Interviewer: The starting design is a 91-residue minibinder against a DUF309 domain-containing protein from Bacillales.

Target sequence: MQERYPEQYLQFLKKFNQREFYDCHDLLEDIWMEQKTNKFLQGLLQMAVGLYHLECGNIKGARWMFTNAHKYLRAYSPQYWDLSVDEVLSYLEKCLQALPSSEKIPYDEVEKLDFPYQTFQLITEGNTDEGQ

Starting binder: GNLSVAEYQAIKAQVVEVLLQRLGPEEDATVETILSAIEAAAGQMRLPEQTKREFLGNFIDLEAGPPTEEEKLWLIGRMQADVDHERRRRQ

Structure prediction before any mutation:
């Protein structure tokens, strides 16, 4: 097994797929502190923070964070750290389209949104093919 | 020169605590209230000036003049998420 990225990146994906977006923020922030020039990490951090802002009803913050995440992540298309960046970019576009027009909504209105939550799986290679 | 993860998180926790003490329960942070809270937290923790500047440098380029709009939104977005999270935890 070749590990190019820290364990916290895998933990981030697990938390993201569980919709624990503040935990995603924490995990990515710790990685980012060690690699501050890595715009891929900054883009993922902004996506997670954007989803957390949505949970708190801060639509303006979510819109800004998704827009910036997309800006930073497009440089890593099509794939980086075994993640399909093209899928993440598509997802960010869906998020931006799904946001309400208001700048802020009450917490109880957030749960009424039909928001397009999505999961991501890493692109895995090699080891599973050879394990037969 | 850069802060460790532990140092960064300790300073951030104190900044969030100052913000929680100063903001009303539903009041959003602004650039001005965040910068003031950073000054207060640095004083309370007796941080060297360089350490305070290294903390701020995670959000804004201190050598490039006034913060850009992108830097302001980055600072607000990050700190407000922490404030909102802590408000929800204390409920």

How does the binder sit?

Designer: Every structure and binding outcome here comes from prediction, with nothing measured. The binder's fourth helix, from Glu70 to Arg88, lies across a helical target surface rich in aromatic residues, including Tyr22, Trp32, Tyr52, His53 and Trp64. From its first helix, Tyr8, Gln9 and Lys12 make polar contacts with the target's acidic patch at Glu29 and Asp30. Each candidate is compared with the parent sequence, the best design so far.

Interviewer: What comes of combining Gln9→Ser, Leu73→Val and Gly77→Ile?

Designer: A predicted loss, so none is kept. Ser9 gives up the hydrogen bonds to target Glu29 and Asp30, while Val73 still touches target Trp64. Ile77 adds packing against target His53, Gly61 and Met65. The missing bonds may outweigh that packing, but the substitutions cannot be judged separately.

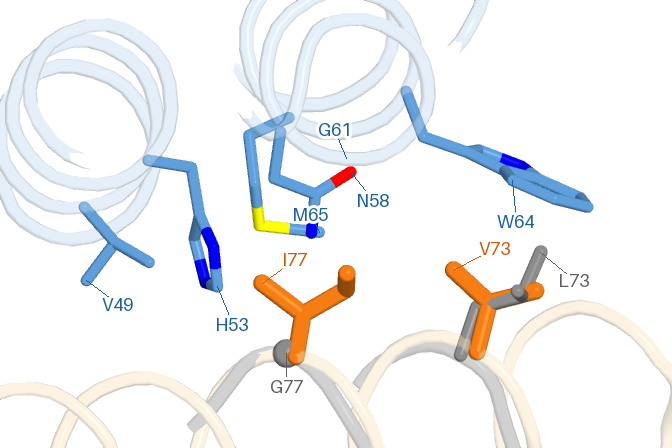
Gly77→Ile and Leu73→Val near target His53, Gly61, Trp64 and Met65, with old side chains gray, new ones orange and target residues blue. Only one of the repeated predictions is pictured each time, with dashes for its possible hydrogen bonds; the discussion ignores those that don't recur across predictions.

Interviewer: And Ser4→Asp, in the loop before the first helix?

Designer: Predicted binding is about the same. Either side chain only grazes target Met33, so the added charge has no evident partner.

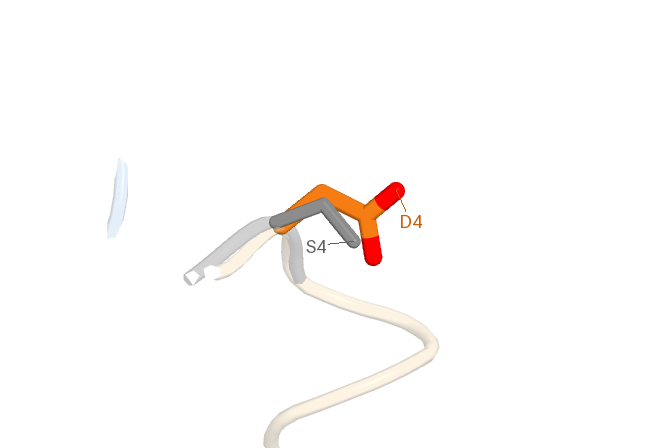
Ser4→Asp, with no target residue close enough to draw.

Interviewer: What about Ser4→Thr?

Designer: Again there is no clear change. Threonine adds a methyl group but still only brushes target Met33, and Ser4 stays.

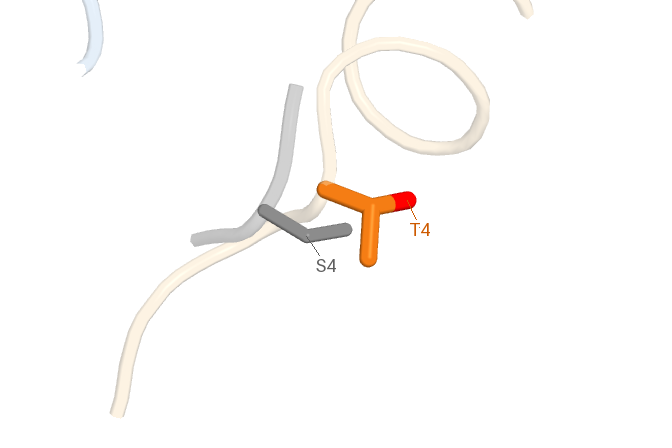
Ser4→Thr, with no target residue within drawing range.

Interviewer: How does Trp74→Phe fare, in the fourth helix?

Designer: It brings a predicted gain and enters the parent sequence. The smaller ring keeps the same target neighbours: Trp32, Gln42, Leu45 and Gln46. One turn away, binder Glu70 adds a backbone hydrogen bond with target Asn68 and packing against Lys71 and Tyr72. Phenylalanine may let this end of the helix settle more closely.

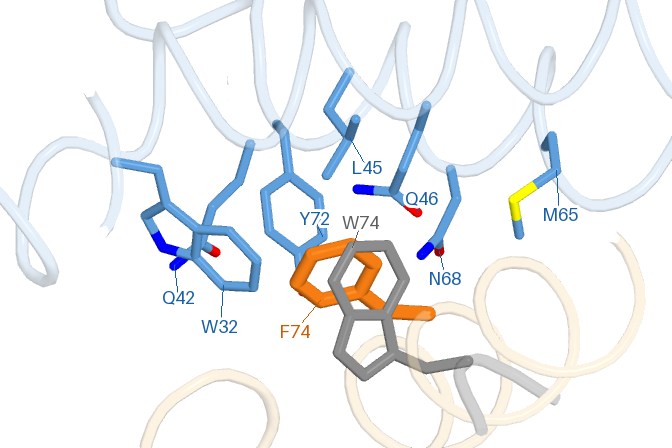
Trp74→Phe among target Trp32, Gln42, Leu45 and Gln46.

Interviewer: What of Glu71→Met, Ala81→Thr and Asp82→Ile together, on that helix?

Designer: That candidate shows a large predicted loss and is dropped. Position 71 hardly reaches target Tyr72 either way. Thr81 presses against target Tyr22 and Tyr52, which alanine only skims. Ile82 rests against target His25 but cannot make aspartate's hydrogen bonds to it and Tyr22. Crowding, lost polar bonds or both could be responsible.

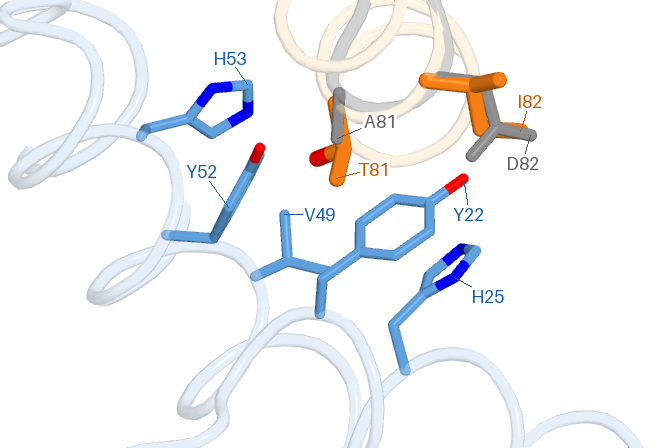
Ala81→Thr and Asp82→Ile beside target Tyr22, His25 and Tyr52.

Interviewer: And Ala81→Trp alone?

Designer: The predicted loss is large, so alanine stays. Tryptophan contacts target Tyr22, His25, Val49 and Tyr52, but binder Arg88 loses its hydrogen bond to that Tyr52. The helix probably lies too close to the target here to accommodate a bulky ring without strain.

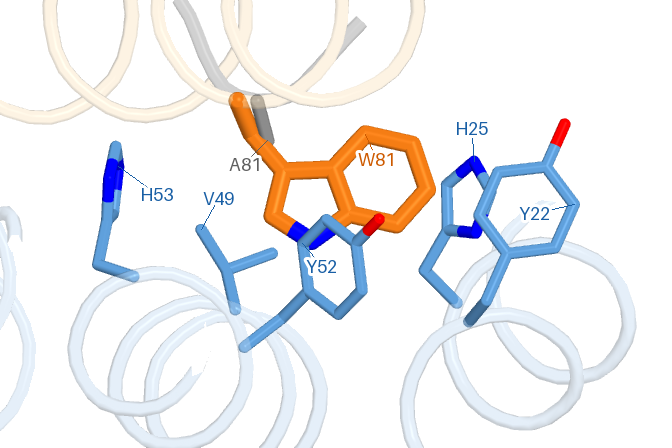
Ala81→Trp among target Tyr22, His25, Val49 and Tyr52.

Interviewer: What happens with Glu32→Asp, Asn58→Ser and Gly77→Trp, in the second, third and fourth helices?

Designer: They give a predicted gain, and all three are carried forward. Binder position 32 has no stable target contact in either form. Ser58 stays against target Trp32, leaves Met33 and hydrogen-bonds to Lys36. Trp77 keeps glycine's backbone hydrogen bond to target His53 and spreads its ring over His53, Lys60, Gly61, Trp64 and Met65. Covering that surface is a plausible cause, though this candidate does not isolate it.

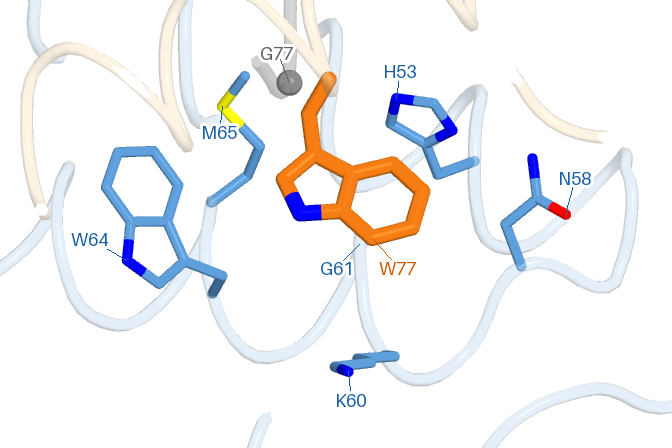
Gly77→Trp with target His53, Lys60, Gly61, Trp64 and Met65.

Interviewer: What does Arg78→Met do, next door?

Designer: It yields a predicted gain and joins the parent sequence. Methionine retains arginine's packing against target Glu29, Leu45 and Met65 while giving up the salt bridge to Glu29. A neutral, flexible chain may suit this partly hydrophobic site, since burying a charge is costly. Elsewhere, binder Val5 picks up target Glu34, and binder Ser58 loses target Trp32.

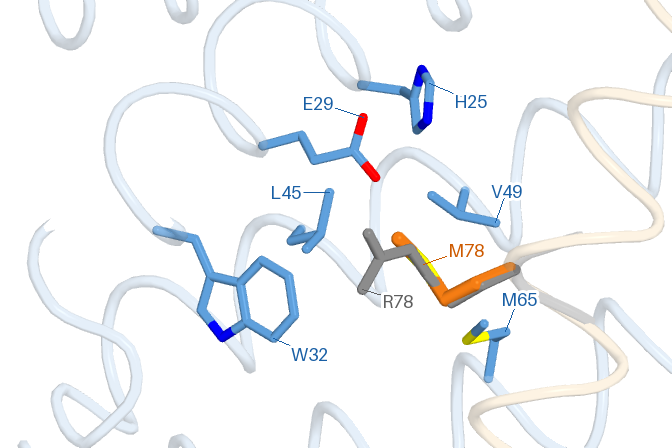
Arg78→Met near target Glu29, Leu45 and Met65.

Interviewer: How about Asp28→Asn, in a binder loop?

Designer: The prediction is essentially level, so the parent sequence stands. The salt bridge to target Lys104 disappears, leaving only a glancing contact with target Asn58.

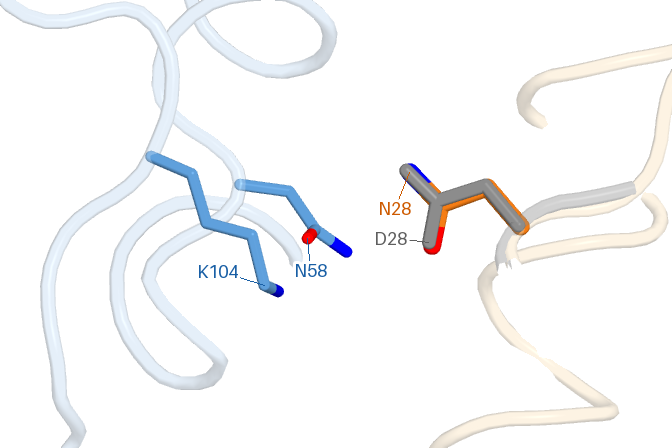
Asp28→Asn near target Asn58 and Lys104.

Interviewer: What if Phe74→Trp restores the original ring?

Designer: Neither a gain nor a loss is predicted, and Phe74 remains. Both rings meet target Trp32, Gln42 and Gln46, with tryptophan trading Trp64 for Leu45 and Met65. Phenylalanine's earlier advantage seems to depend on its surroundings, which now include binder Trp77 and Met78.

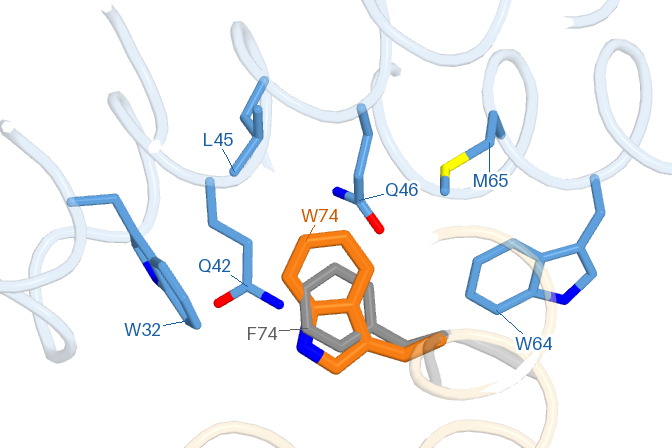
Phe74→Trp among target Trp32, Gln42, Leu45, Gln46, Trp64 and Met65.

Interviewer: And Asp28→Thr?

Designer: Predicted binding holds steady. Threonine makes no lasting target contact, so two different substitutions suggest the bridge to target Lys104 adds little, as is common when water competes for the charges. Asp28 is retained.

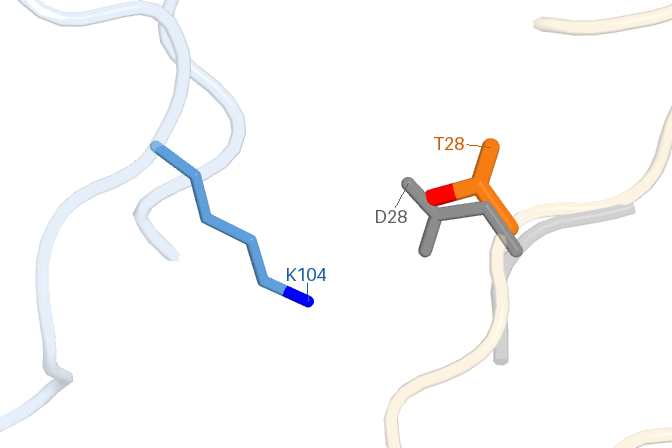
Asp28→Thr beside target Lys104.

Interviewer: Back on the fourth helix, what does Leu73→Gln do?

Designer: It makes little predicted difference and is not adopted. Glutamine leans on target Trp64 as leucine does, so this contact apparently tolerates a polar side chain.

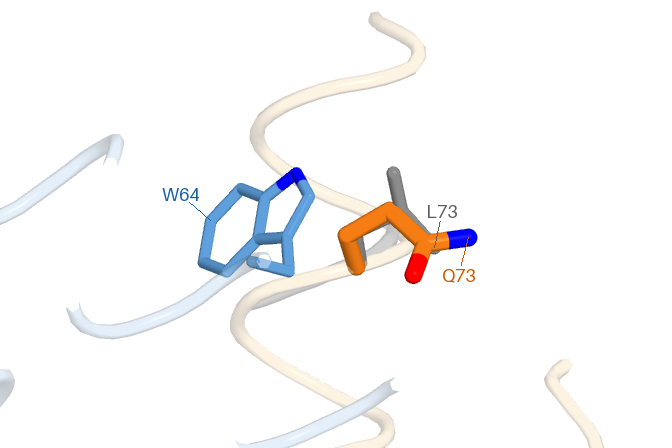
Leu73→Gln beside target Trp64.

Interviewer: How does Trp77→His compare?

Designer: It comes out about even, leaving Trp77 in place. Histidine preserves the backbone hydrogen bond to target His53 and the packing against His53, Gly61, Trp64 and Met65. It no longer reaches target Asn58 or Lys60, and binder Asp84 loses its bond to that asparagine, so those outer contacts look dispensable.

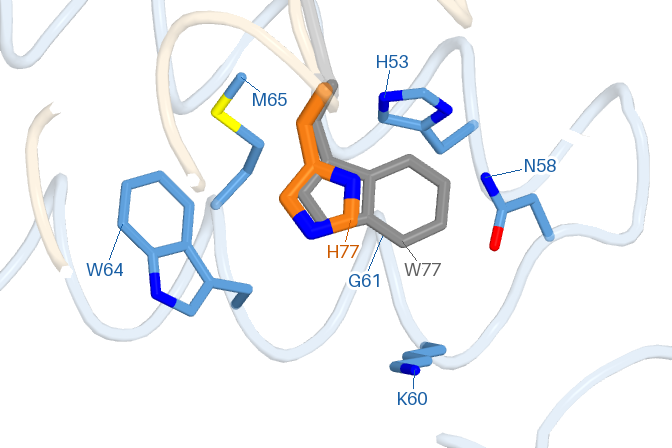
Trp77→His with target His53, Asn58, Lys60, Gly61, Trp64 and Met65.

Interviewer: What about Gln9→Arg, in the first helix?

Designer: No real change is predicted, and Gln9 stays. Arginine replaces the hydrogen bonds to target Glu29 and Asp30 with salt bridges, adds another to Asp26 and bonds to its backbone. The charge suits this acidic patch, and the contacts do not explain why no gain follows.

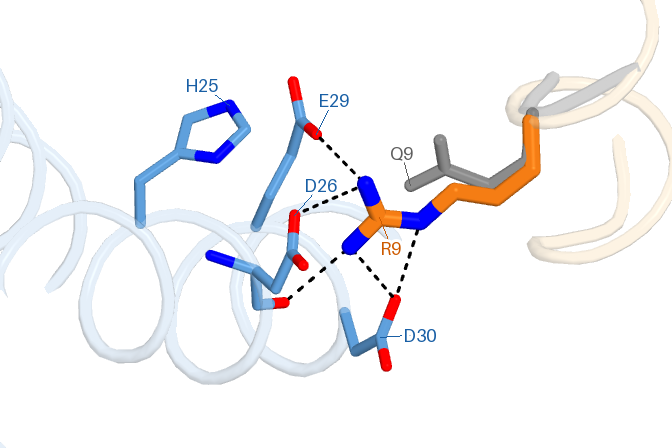
Gln9→Arg facing target Asp26, Glu29 and Asp30.

Interviewer: And Trp77→Tyr?

Designer: This candidate roughly ties with the parent sequence, which is kept. Like histidine, tyrosine holds the backbone bond and covers target His53, Gly61, Trp64 and Met65. A single aromatic ring appears sufficient for that patch.

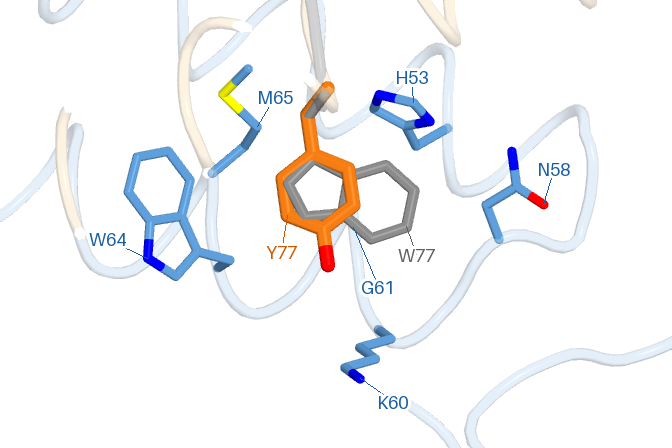
Trp77→Tyr with target His53, Gly61, Trp64 and Met65.

Interviewer: Further along the fourth helix, what follows from Asp84→Ala?

Designer: The prediction barely moves. Alanine still touches target Cys56, and losing aspartate's hydrogen bond to target Asn58 has no apparent cost. The substitution is not kept.

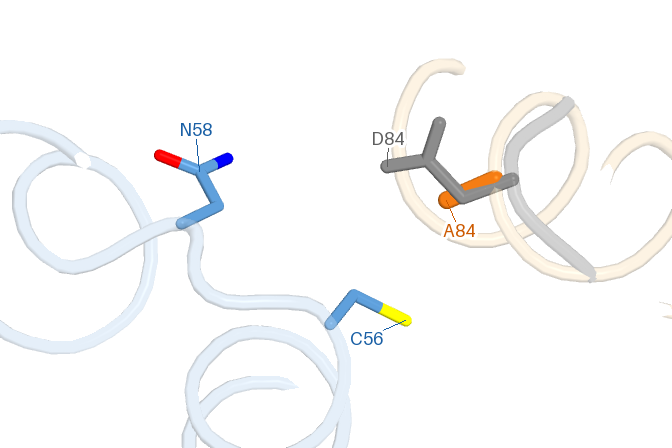
Asp84→Ala near target Cys56 and Asn58.

Interviewer: What about Asp84→Thr?

Designer: That is neutral too, so Asp84 remains. Threonine likewise contacts target Cys56 without bonding to Asn58, suggesting this position needs no negative charge.

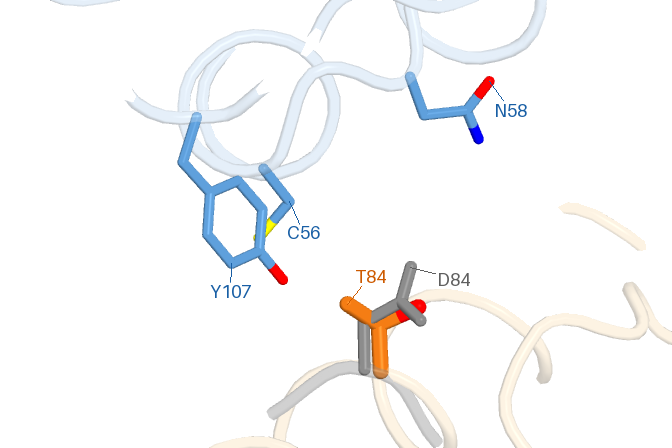
Asp84→Thr near target Cys56, Asn58 and Tyr107.

Interviewer: How does Gln80→Met fare, in the middle of that helix?

Designer: Predicted binding is much the same, and Gln80 stays. Methionine only brushes target His53, where glutamine rests against it, so the more hydrophobic chain finds no extra packing. Elsewhere, binder Glu26 gains a backbone bond with target Lys104, while binder Asp84 loses its bond to target Asn58.

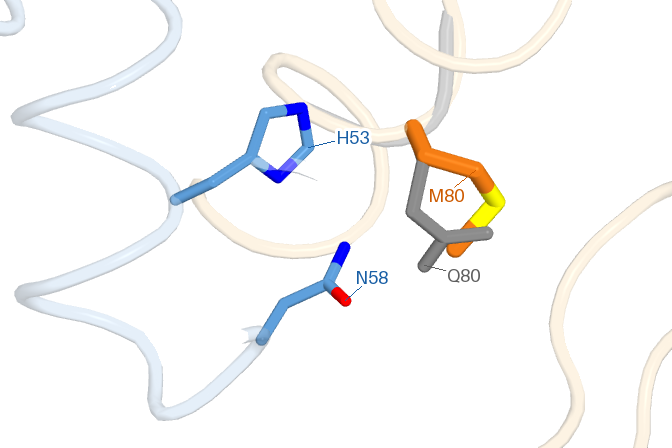
Gln80→Met beside target His53 and Asn58.

Interviewer: And Glu70→His, Phe74→Tyr and Gln80→Asn together?

Designer: The result is a predicted loss, and all are discarded. His70 keeps target Trp64 but forfeits the salt bridge to Lys71, the hydrogen bond to Tyr72 and contact with Asn68. Tyr74 gains a hydrogen bond to target Gln42 but leaves Trp32, and Asn80 scarcely reaches target His53. Binder Gln9 and Ser58 also lose bonds to target Glu29 and Lys36, respectively. Since Met80 loosens the His53 contact without penalty, positions 70 and 74 are likelier causes, though neither is isolated.

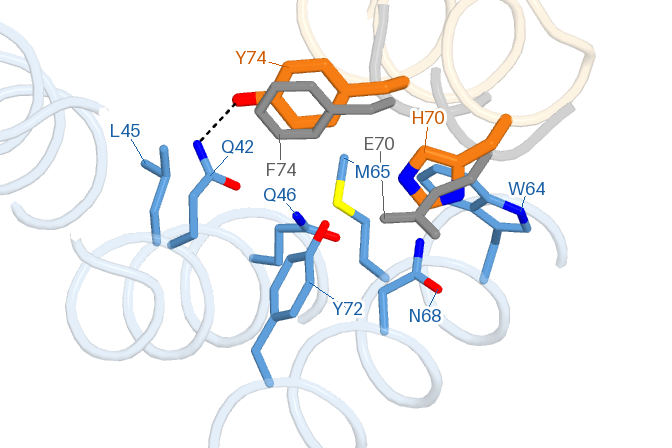
Phe74→Tyr and Glu70→His among target Gln42, Gln46, Trp64, Asn68 and Tyr72.

Interviewer: Which design is best overall?

Designer: The one carrying Glu32→Asp, Asn58→Ser, Trp74→Phe, Gly77→Trp and Arg78→Met. It shows a large predicted gain over the start, and its interface is modelled with confidence.

Final binder: GNLSVAEYQAIKAQVVEVLLQRLGPEEDATVDTILSAIEAAAGQMRLPEQTKREFLGSFIDLEAGPPTEEEKLFLIWMMQADVDHERRRRQ

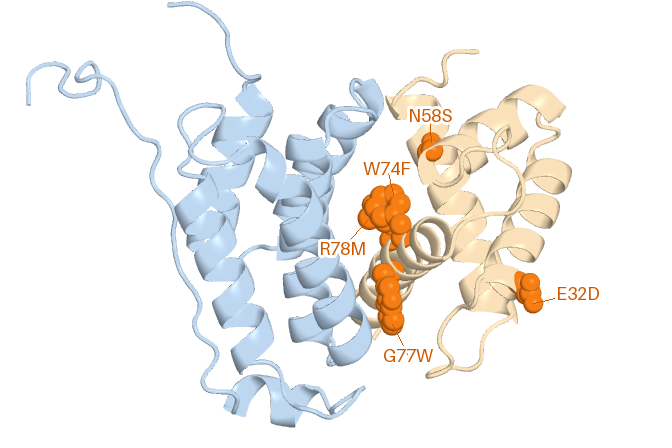
The final complex, with the target pale blue, the binder pale orange and side chains that differ from the start as orange spheres.

Interviewer: So what does this target want from a binder?

Designer: The predictions favor a fourth helix with a well-fitted hydrophobic centre. That means an aromatic ring at binder position 77, where tryptophan, tyrosine and histidine do about equally well, and methionine rather than arginine at 78. Phenylalanine suits 74, although tryptophan matches it in the final background.

Polar contacts flank that centre. Binder Glu70 meets target Lys71 and Tyr72, binder Asp82 bonds to target Tyr22, and binder His85 and Arg88 bond to target Tyr52. The first helix offers Tyr8, Gln9 and Lys12 to the acidic patch, with arginine also accepted at 9. Keeping these looks prudent, but the losses involving 9, 70 and 82 come from combined substitutions, and the other positions are untested.

Binder positions 4, 28, 73, 80 and 84 tolerate the single substitutions tried. The clearest thing to avoid is bulk at 81, where the predictions favor alanine even though tryptophan makes more contact.